# Refining a minibinder against acyl-coenzyme A thioesterase 13

The target was acyl-coenzyme A thioesterase 13 from Dinothrombium tinctorium. The site comprised its N-terminal tail, the helix that follows, and nearby loops.

Target sequence: MNAAPLDKLQVIRQICRMLVSTGKFDSCMNKVKIINVDSGRLRAEMVVGEEHTNFGGTLHGGMVASLVDYTSSLALVTDDLQQTGFSVDLNVTFVNSANVGDCLVLDAQTVKRGKSLAYLDVSIFHKETKKIIALGKQVKYTGNNGG

Starting 87-residue minibinder: EETITFDEDETTVSVTADLLLGVRVTITARRDTPSPNARLTVEVEVEKESDDEDIEVKVYTFIFGGDGIMALVIIQTNKTYYAFVIQ

Predicted starting complex, target first:
């Protein structure tokens, strides 16, 4: 059979489709849309749904932290598909709340990739107002495919 | 991308695909039982038509679901990608 060629954005989107289809934790990322990728960099968007909110109706802090982890990990994969790594440090600064229907932009990038550790940043902001929702940092162990 | 599926009673499926740059891949998927939740393993064999040093082929295999309910095989030939989903 002849297989159709894909670009990197299409590959990353396919990985995301598989991740959200497993019935595991990443299934909560099913409304995240990958907009653009470059080596070590990724922009995504998500419209906040009811399922992402706390009892008070604003975006759950745990969901924010999960988005930081998810998008920064994907940004690392855009540079080398084999670099899945595991988290060593995850830091999130919560700046502003978000409500159901808000469209979030998630800008993730690899700041530095060493032999054993990768350093990643994520900015989450409201698409229309540019208001910063959260600032995230992650360090991942990537040495020898995470050991 | 292409989808590779097992027939209902089969535990092995093999697909051969011709890619650009004279690269041929054979993907063989096996599951322990005919169940869709059975443990999944995947083998990929790559054949190149020529010895051209400028043609790099990389294979990435992702198994999803712990025990292997789905797989994604990504083949990279230089800057071009191909994806095969096994489910």
């Amino acid at each position: 059979m002849n297989a159709a060629p894909l670009d990197k954005l299409q590959v990353i989107r396919q990985i995301c489709r598989m991740l959200v289809s497993t019935g595991k934790f990443d299934s909560c990322m099913n409304k995240v849309k990958i907009i653009n990728v470059d080596s070590g960099r990724l922009r995504a968007e998500m419209v906040v749904g009811e399922e992402h909110t706390n009892f008070g109706g604003t975006l759950h802090g745990g969901m924010v932290a999960s988005l930081v982890d998810y998008t920064s990990s994907l940004a690392l994969v855009t540079d080398d598909l084999q670099q899945t790594g595991f988290s060593v440090d995850l830091n999130v600064t919560f700046v502003n709340s978000a409500n159901v229907g808000d469209c979030l932009v998630l800008d993730a990038q690899t700041v530095k990739r060493g032999k054993s550790l990768a350093y990643l940043d994520v900015s989450i902001f409201h698409k229309e107002t540019k208001k910063i929702i959260a600032l995230g940092k992650q360090v991942k162990y990537t040495g020898n495919n995470g050991g | 991308e292409e989808t590779i599926t097992f027939d209902e009673d089969e535990t092995t499926v093999s697909v051969t695909a011709d890619l650009l740059l004279g690269v041929r891949v054979t993907i063989t998927a096996r599951r322990d039982t005919p169940s869709p939740n059975a443990r999944l393993t995947v083998e990929v064999e790559v054949e190149k038509e020529s010895d051209d040093e400028d043609i790099e082929v990389k294979v990435y295999t992702f198994i999803f679901g712990g025990d292997g309910i789905m797989a994604l095989v990504i083949i990279q030939t230089n800057k071009t990608y191909y994806a095969f989903v096994i489910q």

Binder residues Thr16, Asp18 and Tyr81 held the target's tail through backbone hydrogen bonds. Binder Phe64, Met70, Leu72, Ile74 and Val85 lay against the helix, while binder Tyr60 met target Leu81 and Gln82.

None of these binders was made or tested, so all structures and outcomes are computed predictions. Each step introduced substitutions into the parent, the best design up to that point. Residues below belong to the binder unless identified as the target's.

## Step 1

L19V+F64Y+Y81H: a far worse binder, by prediction. The variant could not be placed reliably on the target, so its contacts were unknown. In the parent, Tyr81 had nestled among target Leu6, Asp7, Lys8, Val11 and Leu81, a space that the smaller histidine may have filled poorly.

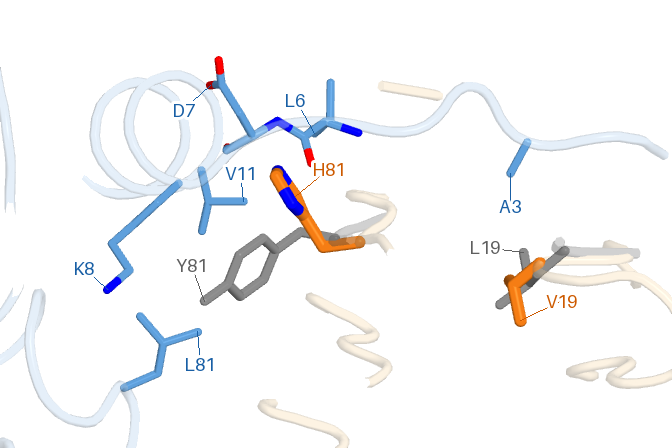
Y81H+L19V overlaid on the parent's pose near target Ala3, Leu6, Val11 and Leu81, with old side chains gray, new ones orange and target residues blue. These views use one predicted model apiece and draw its polar contacts as dashes; a bond that most other predictions lack is treated as absent in the text.

## Step 2

The F64K+I74Y+V85W variant was predicted to bind far more weakly than the parent. Trp85 gained a hydrogen bond to target Gln14, but Lys64 lost phenylalanine's contacts with target Met18 and Leu19, and Tyr74 left target Val11 and Leu81. The lost hydrophobic packing probably outweighed the new bond.

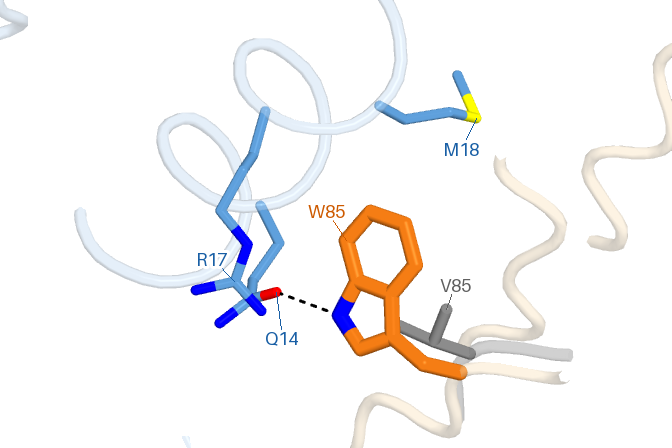
V85W beside target Gln14, Arg17 and Met18.

## Step 3

For S35D+I69L+I74V, expected binding was stronger than the parent's, and all three substitutions were carried forward. Val74 kept isoleucine's contacts with target Val11 and Leu81, and Asp18 gained a backbone hydrogen bond to target Ala3. Positions 35 and 69 made no lasting contact, so a better fit of the smaller valine was a plausible but unproven cause.

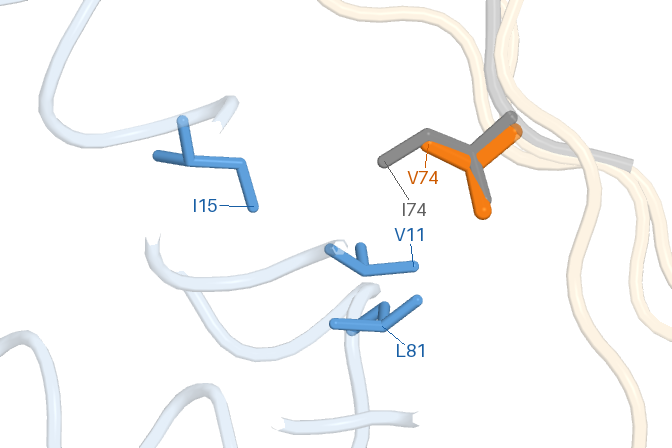
I74V beside target Val11, Ile15 and Leu81.

## Step 4

E1Q+T16N+G66L probably impaired binding, as modelled. Positions 1 and 16 kept their partners, target Gln14 and Met1. Position 66 stopped grazing the target and Ala17 lost target Met1, small changes that did not clearly explain the result.

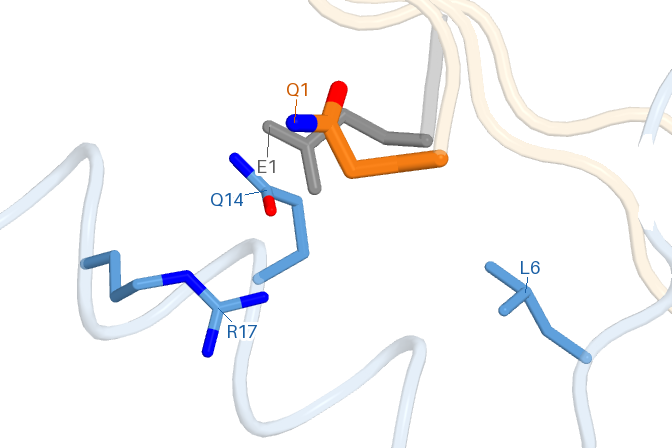
E1Q near target Leu6, Gln14 and Arg17.

## Step 5

Computed for L19I+G66L+Y81E: much weaker binding to the target. No dependable arrangement of the complex emerged. Glutamate replaced an aromatic ring with a negative charge, plausibly ill suited to target Val11, Leu81 and the acidic Asp7.

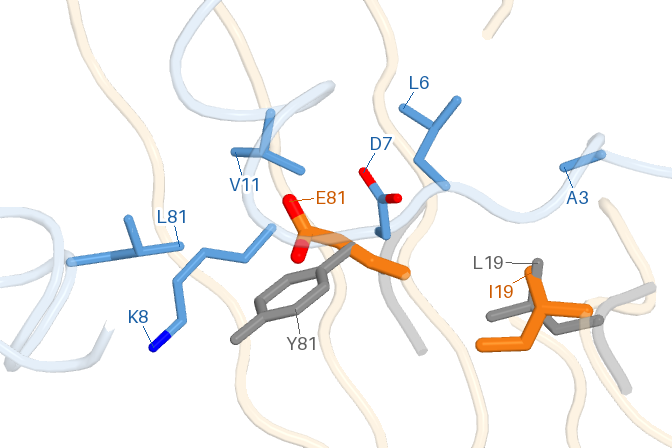
Y81E+L19I overlaid on the parent's pose near target Ala3, Leu6, Asp7 and Val11.

## Step 6

E1N+F62Y+Y81E: a much poorer predicted binder. Its placement was again uncertain. Suspicion fell on the recurring Glu81, although Tyr62 also added a hydroxyl where phenylalanine had met the target's nonpolar Ile15 and Leu81.

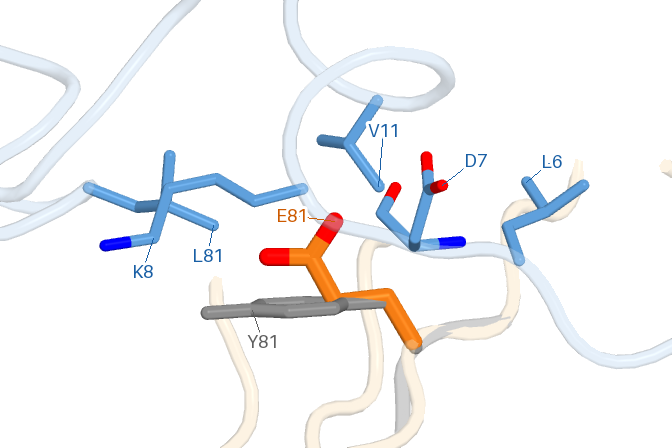
Y81E overlaid on the parent's pose near target Leu6, Asp7, Lys8, Val11 and Leu81.

## Step 7

The Y60D+F64L+A83G variant was expected to show far weaker binding than the parent. Asp60 added a hydrogen bond to target Gln82, but Leu64 no longer reached target Thr22, and Tyr81 lost target Leu81. Flexible Gly83 may also have loosened its strand.

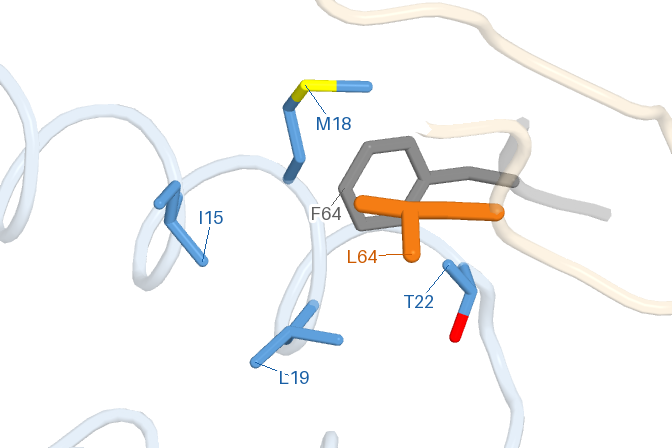
F64L beside target Ile15, Met18, Leu19 and Thr22.

## Step 8

For Y60E+F62L+L72A, predicted binding fell far below the parent's. Leu62 exchanged target Ile15 and Leu81 for target Gln83, while Ala72 kept only target Ile15. A new salt bridge from Lys58 to target Asp80 apparently could not compensate for the thinner hydrophobic surface.

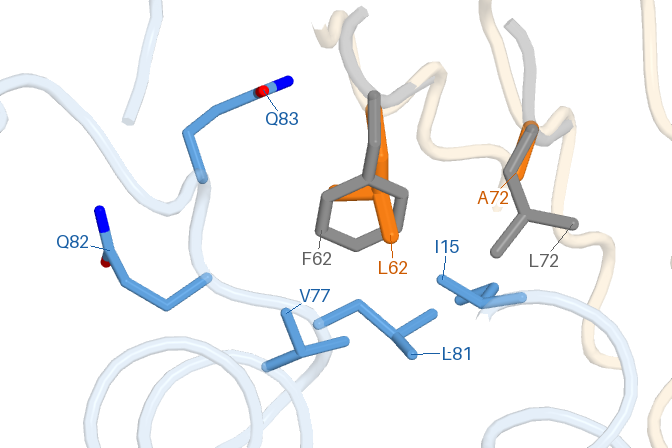
F62L+L72A near target Ile15, Leu81 and Gln83, with the parent overlaid on the new pose.

## Step 9

F64K+G65Q+G66T was predicted to impair binding severely. Lys64 hydrogen-bonded to target Ser21 but gave up the ring's packing against target Met18, Leu19 and Thr22. As in step 2, lysine seemed a poor cover for this largely nonpolar patch.

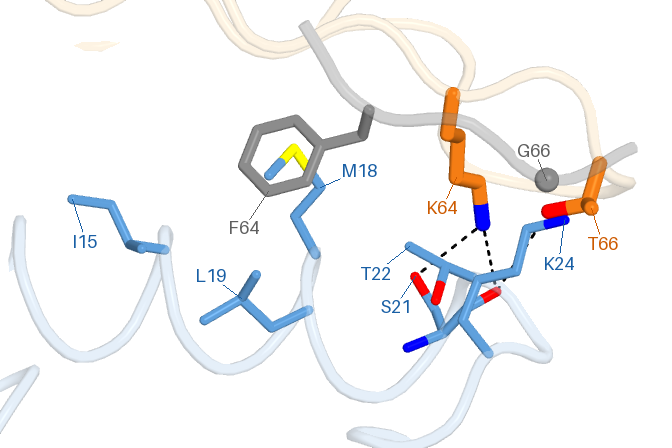
F64K+G66T near target Met18, Leu19, Ser21 and Thr22.

## Step 10

Computed for Y60E+F64V+G66A: far weaker binding. Glu60 retained tyrosine's partners, but Val64 lost target Leu19, and Val85 lost target Met18. Valine preserved hydrophobic character at position 64 but perhaps lacked the necessary reach.

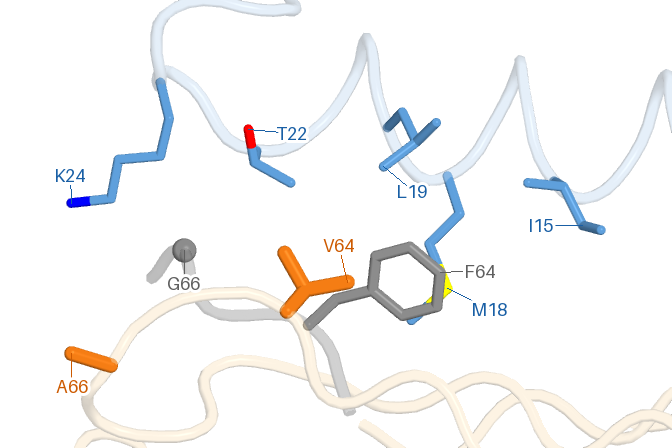
F64V+G66A near target Met18, Leu19, Thr22 and Lys24.

## Step 11

A17M+F64W+V85H: a far worse binder in the model. The bulkier Trp64 also missed target Leu19, and His85 traded packing on target Met18 for a hydrogen bond to target Gln14. On either side of Met17, backbone bonds from Thr16 to target Met1 and from Asp18 to target Ala3 disappeared, suggesting a disturbed grip on the tail.

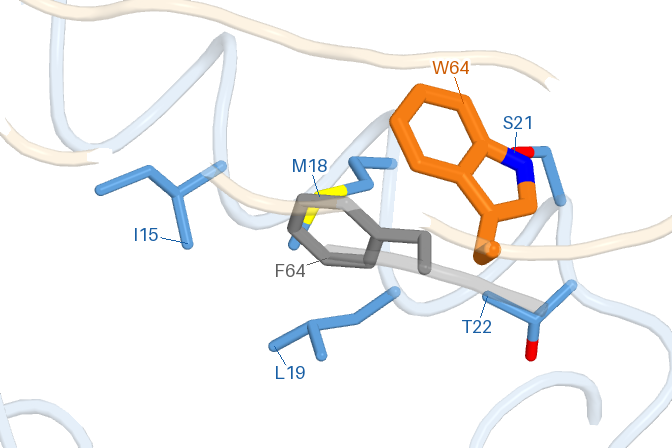
F64W beside target Met18, Leu19 and Thr22.

## Step 12

The T12E+E53P+K58R variant was predicted to bind about as well as the parent, which was retained. None of these positions held steady contact with the target before or after. Asp18's bond to target Ala3 and Leu20's contact with target Pro5 lapsed without evident cost.

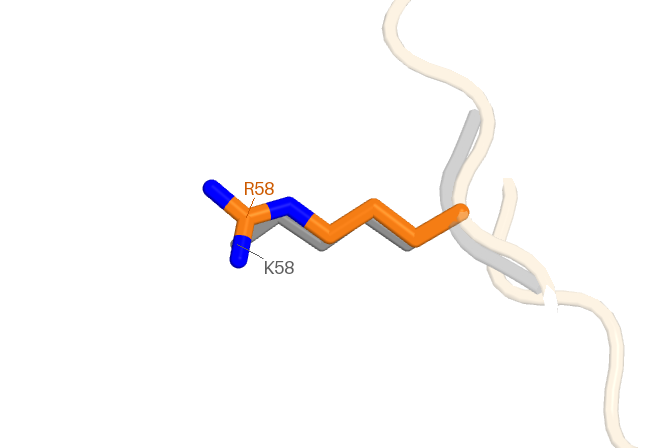
K58R, with no target residue close enough to be drawn.

## Step 13

For T16K+F62L+F64R, expected binding was much weaker than the parent's. Lys16 preserved the backbone bond to target Met1, but Arg64 merely brushed target Ser21 and Thr22. Leu62 shifted onto target Met18 and Thr22, apparently an inadequate replacement for Phe64's ring.

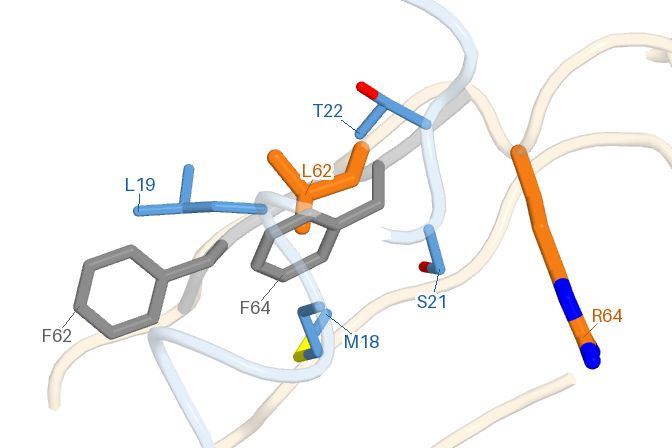
F64R+F62L near target Met18, Leu19, Ser21 and Thr22, with the parent overlaid on the new pose.

## Step 14

E1G+G65E+M70K improved predicted binding, and the variant became the parent. Gly1 gave up target Gln14, Glu65 only skimmed target Thr22 and Lys24, and Lys70 kept methionine's contact with target Met18, presumably through its hydrocarbon stem. The contacts did not explain the gain, though Glu65 may have been attracted to target Lys24.

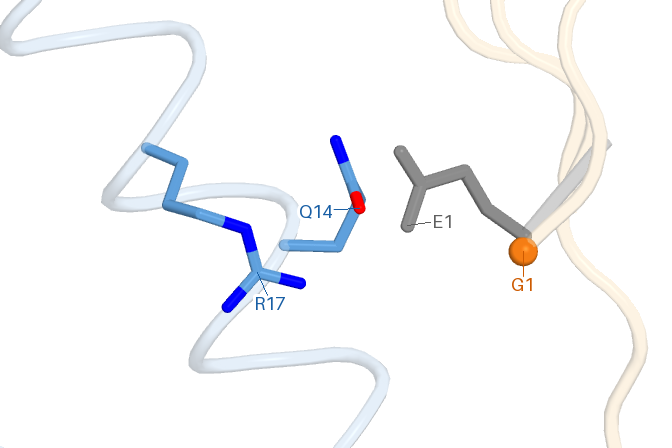
E1G near target Gln14 and Arg17.

## Step 15

Computed for G1A+L20V+L72I: weaker binding to the target. Ala1 reached target Gln14 and Ile72 added target Met18, but the shorter Val20 lost target Pro5. Packing on the tail may have mattered more than these additions on the helix.

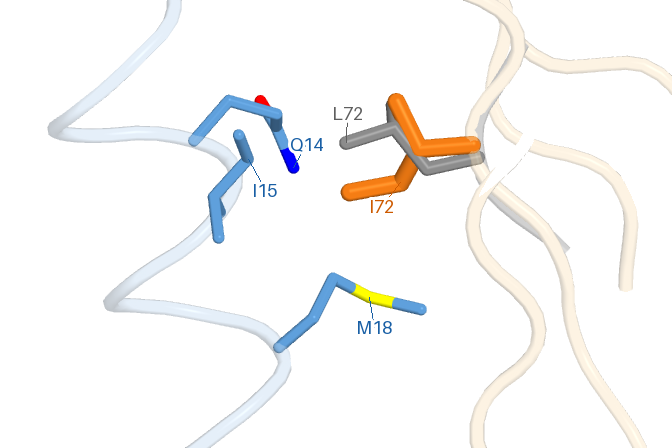
L72I beside target Gln14, Ile15 and Met18.

## Step 16

F62M+D67R+L69V: a better predicted binder, and the new parent. Met62 kept target Ile15 while releasing target Leu81, and Arg67 rested on target Thr22 and Gly23, where aspartate had hardly reached. Val69 stayed clear of the target, while Leu72 regained target Met18 and Val85 added target Gln14. Methionine's flexibility and arginine's length may both have helped the surfaces settle together.

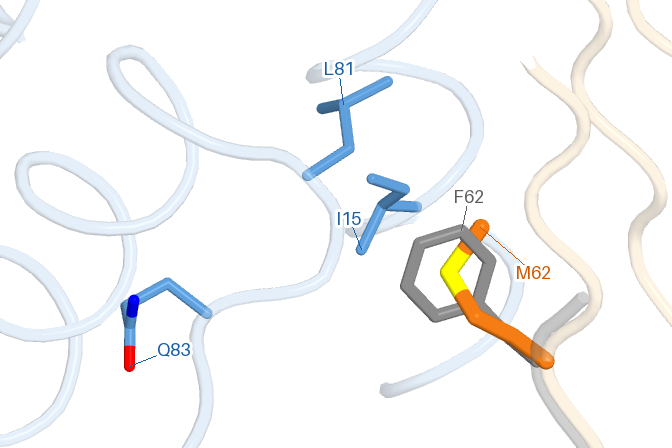
F62M near target Ile15, Leu81 and Gln83.

## Step 17

The A17V+D18L+Y82M variant was expected to bind more weakly than the parent. Met82 preserved tyrosine's contacts with target Ala3, Ala4 and Pro5. However, Leu18 lost the backbone bonds to target Met1 and Ala3, and Thr16 lost its own, so poorer pairing with the tail was the likely cause.

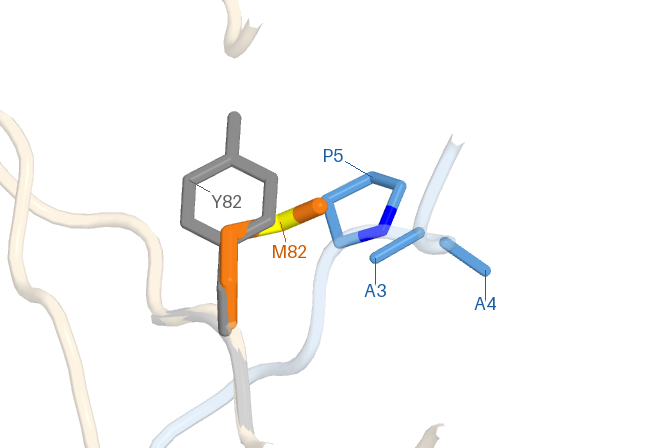
Y82M beside target Ala3, Ala4 and Pro5.

## What this target wants from a binder

The best design arose in step 16 and was predicted to bind far better than the start. It carried E1G+S35D+F62M+G65E+D67R+I69V+M70K+I74V.

Final sequence: GETITFDEDETTVSVTADLLLGVRVTITARRDTPDPNARLTVEVEVEKESDDEDIEVKVYTMIFEGRGVKALVVIQTNKTYYAFVIQ

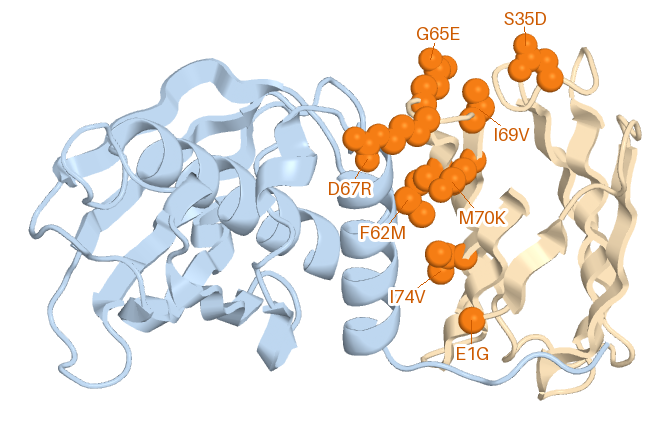
The final complex, with the target pale blue, the binder pale orange and side chains that differ from the start as orange spheres.

Because substitutions always came in groups, the preferences of single positions remained inferences. Along the target's tail, the predictions favored backbone pairing through Thr16, Asp18 and Tyr81, supported by packing from Leu20 and Tyr82. They also favored keeping the aromatic side chains of Phe64 on target Met18, Leu19 and Thr22, Tyr81 against target Val11 and Leu81, and Tyr60 on target Leu81 and Gln82.

Between these anchors, moderately sized nonpolar side chains (Met62, Leu72, Val74 and Val85) suited the helix. Long charged residues were accommodated at positions 65, 67 and 70, with Glu65 finally making a backbone hydrogen bond to target Lys24.

The predictions disfavored every variant that replaced Phe64 or Tyr81, made position 60 acidic, or enlarged Gly66. Above all, they argued against trading hydrophobic packing or backbone pairing for an isolated side-chain hydrogen bond or salt bridge.